The target was the flagellar basal body rod protein FlgB from Thioclava.

Target sequence: MKLDTISFFNLASDRMHWLAARQKVLAENIANADTPNYRARDVTDFQSFLEKSDADRSTGGPLHETTVETVGGSGAWDSSLDGNNVALEQQSVMASENADQYRLAANLYRKAFQLLNAASGKE

Starting minibinder sequence: MSDKEEEVFEQAEQILRQLVKLFPEEIAEKMLEGYLSILEKKGVISPEDMERVRARIREKLEEAYR

All the structures and binding effects described here were predicted by computation, and none was measured.

## Mutant 1

Predicted affinity fell sharply with Ile15Phe/Gln18Met/Lys30Gln/Lys42Phe. In the binder's first helix, Ile15 had nestled among the target's Phe8, Leu108, Ala112 and Leu115, whereas the phenylalanine gave up Phe8 for Lys111. Met18 reached the target's Leu104 and Asn107 but lacked the glutamine's hydrogen bond to the Leu108 backbone. The binder's Lys21 also lost its backbone hydrogen bond to the target's Gln101. A ring at position 15 may have been too bulky, although no swap was tested alone.

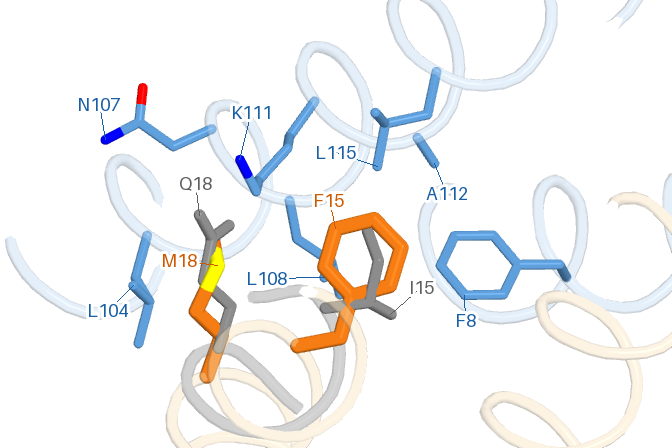
Ile15Phe and Gln18Met near the target's Phe8, Leu104, Leu108 and Leu115, with old side chains gray, new ones orange and target residues blue. Here and below, any dashes link polar atoms that lie close in one sampled model; a bond that most other predictions lack is treated as absent in the text.

## Mutant 2

Gln11Ala/Phe23Ile/Tyr35Phe/Lys42His was expected to be a much weaker binder than the starting design, and it could not be placed reliably on the target. Phe23, in the loop after the binder's first helix, had lain against the target's Leu11, Arg15 and Phe46. Isoleucine may not have covered that patch as a flat ring could, and alanine at binder position 11 offered less reach toward the target's Leu115.

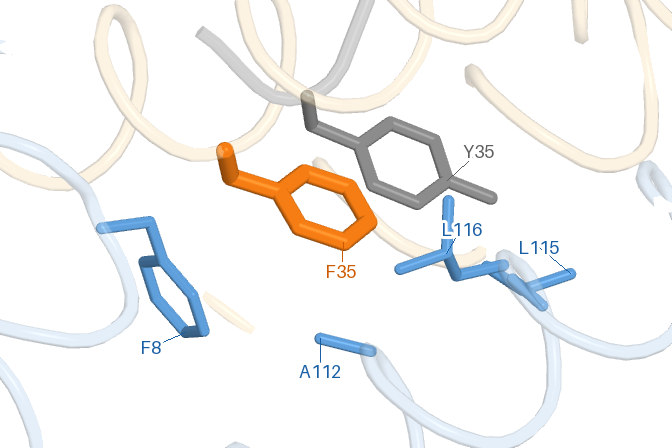
Tyr35Phe beside the target's Phe8, Ala112, Leu115 and Leu116.

## Mutant 3

With Leu22Phe/Pro24Leu/Lys30Arg/Lys42Glu, predicted affinity dropped steeply and the modelled complex became uncertain. The binder's Leu22 had fitted against the target's Gln101, Leu104, Ala105 and Leu108, with a backbone hydrogen bond to Arg15. A rigid ring could have crowded this site. Binder positions 24 and 30 had made little or no contact.

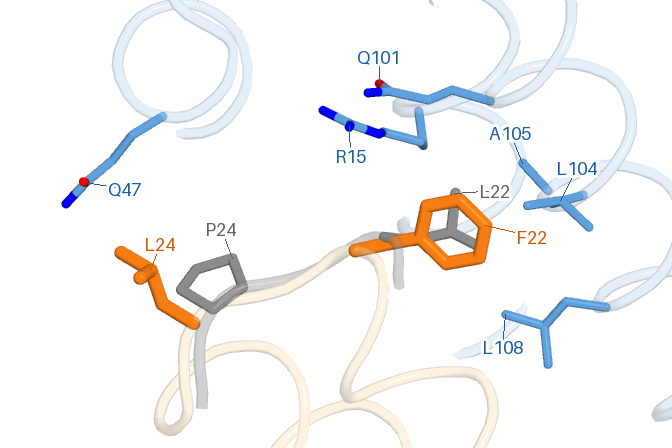
Leu22Phe and Pro24Leu with the target's Arg15, Gln47, Leu104 and Leu108.

## Mutant 4

Gln14Ser/Leu22Pro/Phe23Tyr/Leu39Ala also gave a large fall in predicted affinity, with no dependable binding geometry. Proline removed the leucine at binder position 22 and, lacking a backbone NH, may have distorted the end of the first helix. In the second helix, Ala39 offered less nonpolar surface where leucine had met the target's Leu116.

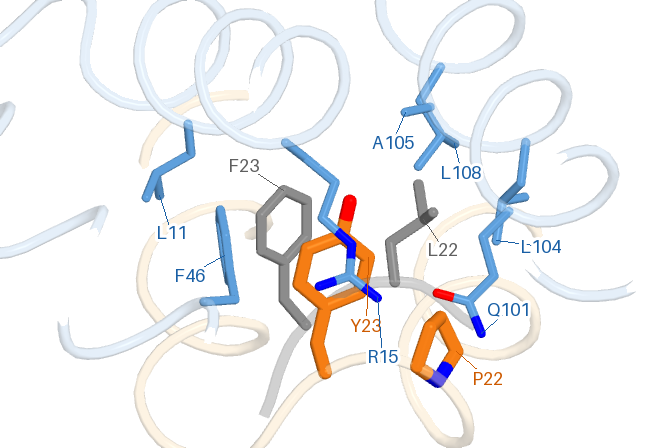
Leu22Pro and Phe23Tyr near the target's Leu11, Arg15, Phe46 and Leu108.

## Mutant 5

A far weaker binder was expected from Gln11Ala/Ile15Glu/Gln18Ile/Leu22Arg, whose position on the target remained unresolved. The binder's Ile15 and Leu22 had both faced largely nonpolar surfaces that included the target's Leu108. Charged groups pay heavily for leaving water, which probably made glutamate and arginine poor substitutes.

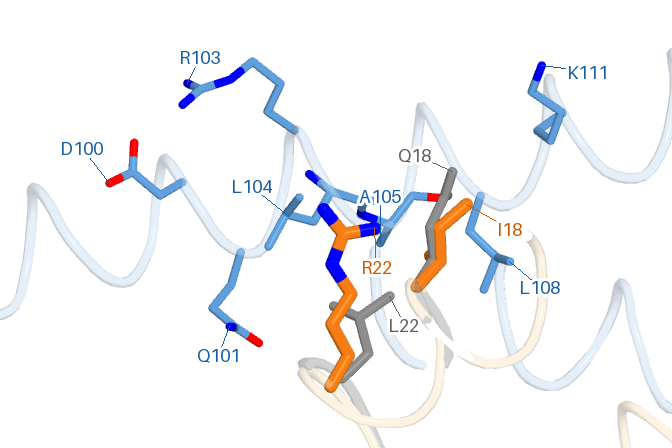
Leu22Arg and Gln18Ile, laid onto the earlier design's pose, near the target's Gln101, Leu104, Leu108 and Lys111.

## Mutant 6

Gln11His/Tyr35Phe/Ser37Thr/Leu39Ile left predicted affinity about unchanged, so the starting design remained the running best. The binder's His11 still met the target's Leu115, and Ile39 still met Leu116. Phe35 kept the tyrosine's contacts with the target's Leu115 and Leu116 and added Phe8 and Ala112. The hydroxyl therefore seemed dispensable, making Tyr35Phe an unlikely cause of the fall in mutant 2.

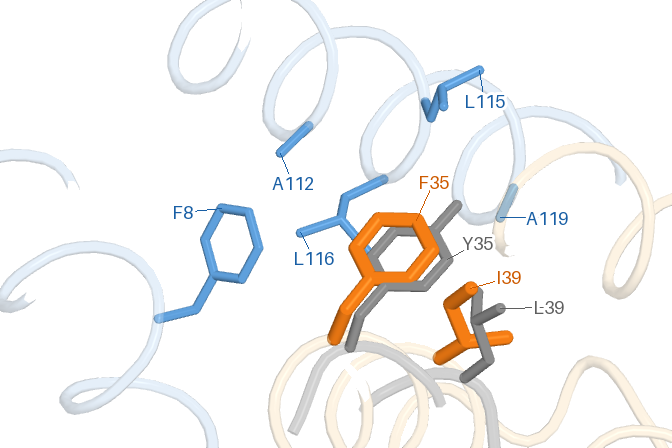
Tyr35Phe and Leu39Ile against the target's Phe8, Ala112, Leu115 and Leu116.

## Mutant 7

Predicted affinity fell a long way for Ile15Tyr/Met31Ile/Leu39Phe/Lys42Gln. The binder's Tyr15 formed a hydrogen bond to the backbone of the target's Leu108 but lost Ala112 and Leu115. In the second helix, Met31 had spanned the target's Phe8, Leu11 and Ala12, and the shorter isoleucine missed Ala12. As in mutant 1, a ring at position 15 came with loss of the binder's Lys21 hydrogen bond and of the contact between its Leu22 and the target's Leu108, suggesting that the bulk unseated the first helix.

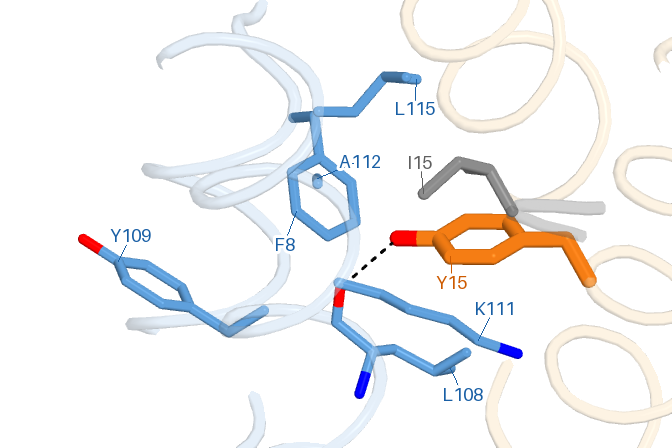
Ile15Tyr among the target's Phe8, Leu108, Lys111, Ala112 and Leu115.

## Mutant 8

Predicted affinity rose with Gly34Met/Ser37Asn/Lys42Ala/Val44Ala, and all four swaps passed into the new running best. Gly34, in the binder's second helix, had only grazed the target's Asp4, whereas methionine lay along Asp4, Ser7 and Phe8. The binder's Ala42 met the target's Leu115 and Ala119 in place of Ser120, Asn37 stayed peripheral, and Ala44 lost touch with the target. Filling the space beside the glycine was a plausible source of the gain, though the swaps were not separated.

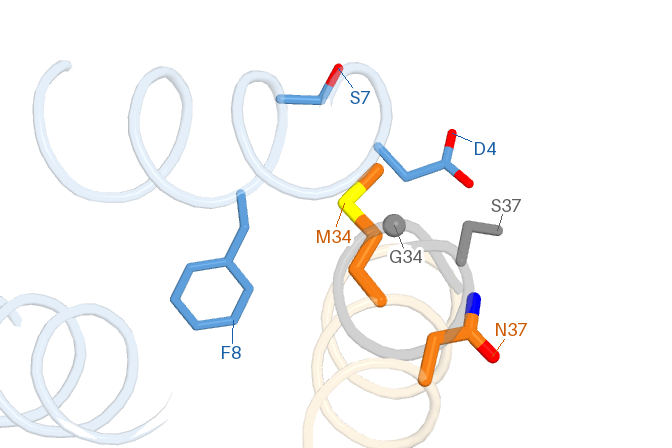
Gly34Met and Ser37Asn beside the target's Asp4, Ser7 and Phe8.

## Mutant 9

Against the new running best, Lys21Arg/Met31Lys/Lys41Met/Ala42Asp was expected to be a much weaker binder, and no trustworthy complex emerged. Lysine resembles methionine in length, but at binder position 31 it would bring a charge to the target's nonpolar Phe8, Leu11 and Ala12. Asp42 would put another near the target's Leu115 and Ala119. Either mismatch could have contributed.

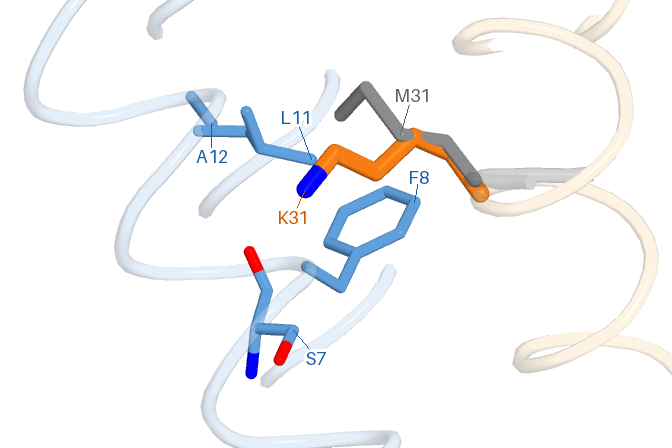
Met31Lys, laid onto the earlier design's pose, with the target's Ser7, Phe8, Leu11 and Ala12.

## Mutant 10

Leu19Phe/Met34Ser/Tyr35Arg/Lys41Arg lowered predicted affinity greatly and left the docking in doubt. Serine at binder position 34 was probably too short to replace methionine along the target's Asp4, Ser7 and Phe8. Arg35 introduced a charge where tyrosine had rested on the target's Phe8, Ala112 and Leu115, while Phe19 added bulk beside its Leu108.

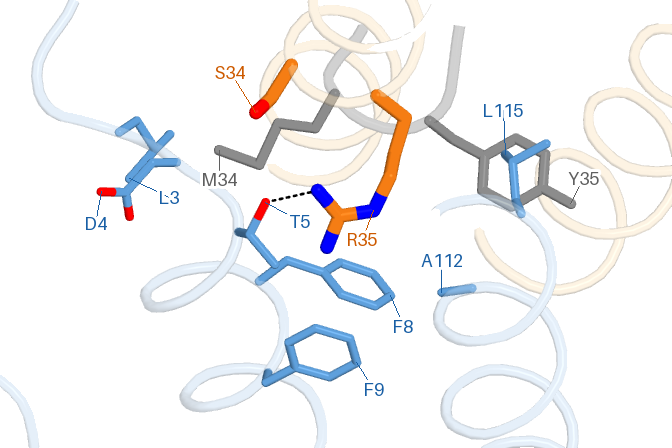
Tyr35Arg and Met34Ser near the target's Asp4, Phe8, Ala112 and Leu115.

## Mutant 11

The fall in predicted affinity was again large for Ile15Val/Gln18His/Met31Arg/Met34Phe, which had no well-defined placement. Both binder methionines that had flanked the target's Phe8 were gone, one replaced by a charged group and the other by a stiff ring. Together with mutant 9, this suggested that position 31 tolerated charge poorly.

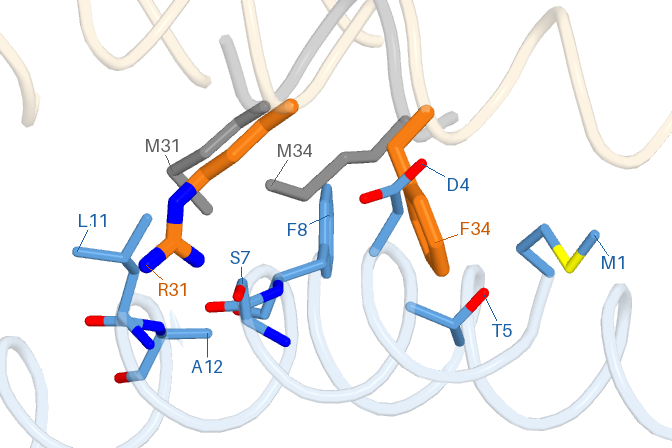
Met31Arg and Met34Phe, laid onto the earlier design's pose, around the target's Asp4, Phe8, Leu11 and Ala12.

## Mutant 12

Leu22Met/Pro24Leu/Tyr35Leu/Ile38Val was expected to be a far weaker binder, and it sat differently on the target. The binder's Met22 kept the backbone hydrogen bond to the target's Arg15 but lost Gln101. Leu35 exchanged the target's Ala112 for Leu116, and Val38 moved from Leu115 to Asp4, Thr5 and Leu116. These modest changes did not clearly explain so large a fall, although losing the binder's Pro24 may have loosened the loop between its helices.

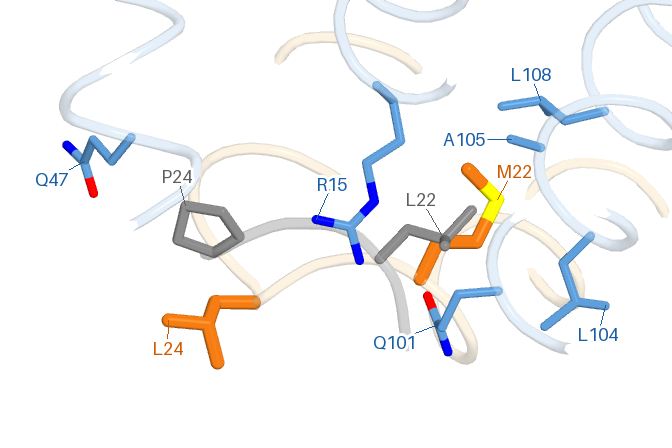
Leu22Met and Pro24Leu with the target's Arg15, Gln47, Gln101 and Leu108.

## Mutant 13

For Leu22Asn/Phe23Ile/Pro24Tyr/Met34Ile, predicted affinity plunged and the binding mode was unclear. Asparagine put a short polar group where the binder's Leu22 had met the target's Leu104, Ala105 and Leu108. Next door, isoleucine removed the ring that had covered the target's Arg15 and Phe46. Altering adjacent anchors together probably undermined this end of the interface.

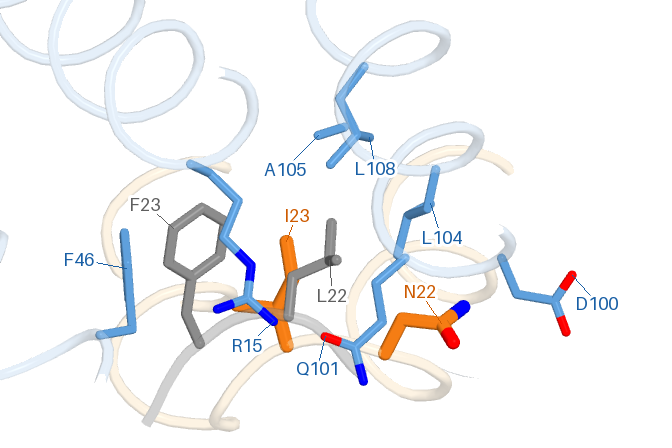
Leu22Asn and Phe23Ile near the target's Arg15, Phe46, Leu104 and Leu108.

## Mutant 14

Ala12Val/Gln18Leu/Tyr35Leu/Ile38Ala was expected to be a stronger binder and became the running best, with all four swaps retained. The binder's Gln18 had rested only on the target's Leu108, while leucine also reached Leu104, Asn107 and Lys111, a surface that plausibly suited a branched nonpolar group. The binder's Leu35 met the target's Phe8, Leu115 and Leu116, Ala38 met Leu116, and Val12 just brushed Leu115.

Tyr35Leu had also appeared in mutant 12, so its effect either depended on its partners or had been outweighed there. Likewise, methionine and isoleucine at position 18 had accompanied predicted losses, but alongside possibly disruptive swaps at position 15.

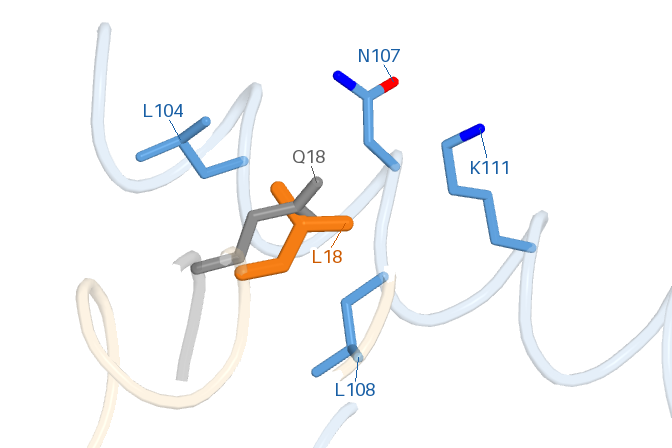
Gln18Leu against the target's Leu104, Asn107, Leu108 and Lys111.

## Mutant 15

Relative to that design, Leu18Val/Phe23Tyr/Leu35Thr/Ala42Glu brought a steep fall in predicted affinity. The binder's Val18 kept only the target's Leu104, and Thr35 merely skimmed Phe8, Leu115 and Leu116. Tyr23 gained a hydrogen bond to the backbone of the target's Leu11, but the binder's Lys21 lost its bond to Gln101. Shortening both leucines probably cost more than the new polar contact could repay.

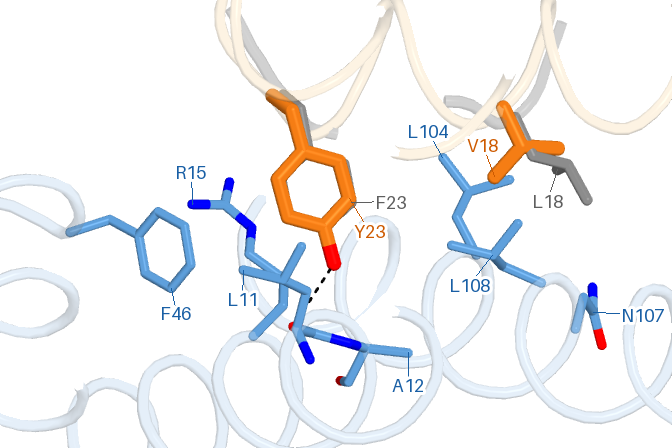
Phe23Tyr and Leu18Val with the target's Leu11, Arg15, Phe46 and Leu104.

## Mutant 16

Predicted affinity held roughly level with Lys4Arg/Glu10Arg/Leu16Val/Lys21Gln, and the swaps were not kept. Binder positions 10 and 16 stayed away from the target, and Arg4 only brushed its Ala118 and Ala119. The binder's Gln21 preserved both the contact with the target's Leu104 and the backbone hydrogen bond to Gln101, suggesting that the lysine's charge was not needed.

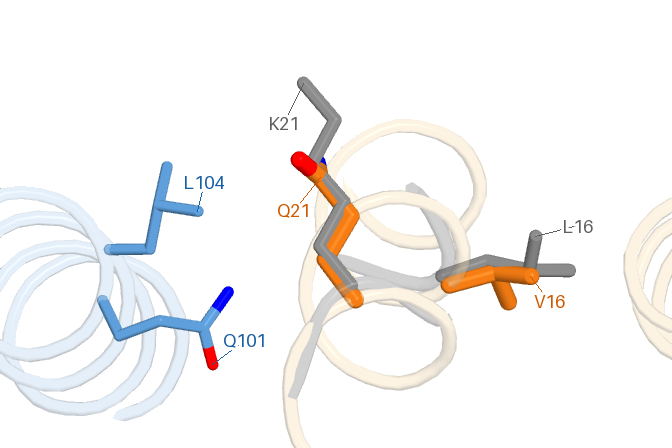
Lys21Gln and Leu16Val, shown with the target's Gln101 and Leu104.

## What the target wants

The best design overall was mutant 14, which carried Ala12Val/Gln18Leu/Gly34Met/Tyr35Leu/Ser37Asn/Ile38Ala/Lys42Ala/Val44Ala. Its interface was modelled with confidence, and it was expected to be a stronger binder than the starting design.

Final sequence: MSDKEEEVFEQVEQILRLLVKLFPEEIAEKMLEMLLNALEKAGAISPEDMERVRARIREKLEEAYR

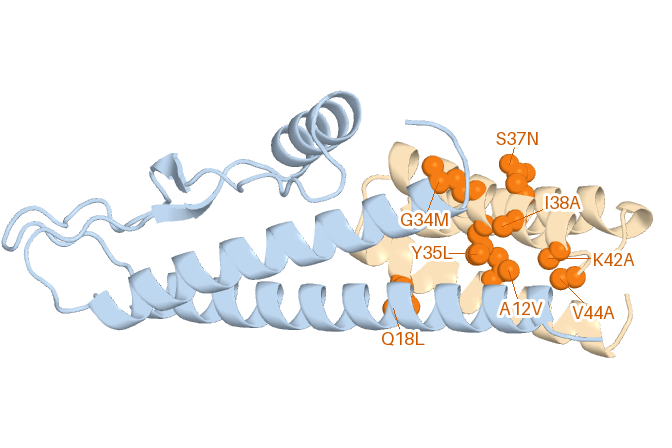
The whole final complex, with the target pale blue, the binder pale orange and side chains that differ from the start as orange spheres.

Because swaps always came in groups, the preferences at single positions were inferences. Along the binder's first helix, the predictions favored medium-sized aliphatic side chains: Ile15 against the target's Lys111 and Ala112, and leucines at 18, 19 and 22 around its Leu104 and Leu108. In the loop they favored Phe23, over the target's Arg15 and Phe46. Backbone hydrogen bonds linked binder positions 21 and 22 to the target's Gln101 and Arg15, and the binder's Gln14 hydrogen-bonded to Lys111.

On the second helix, the predictions favored flexible methionines at 31 and 34 around the target's Phe8 and Leu11. They also favored sizeable nonpolar residues at 35 and 39 against its Leu115 and Leu116, while alanine sufficed at 38 and 42.

The changes to avoid, judging by the predictions, were rings at binder position 15, charges at 15, 22, 31 or 35, and short side chains such as valine at 18, serine at 34 or threonine at 35. Every mutant that replaced Leu22, Phe23 or Met31 was expected to bind far more weakly, and a new hydrogen bond did not appear to make up for lost nonpolar contact.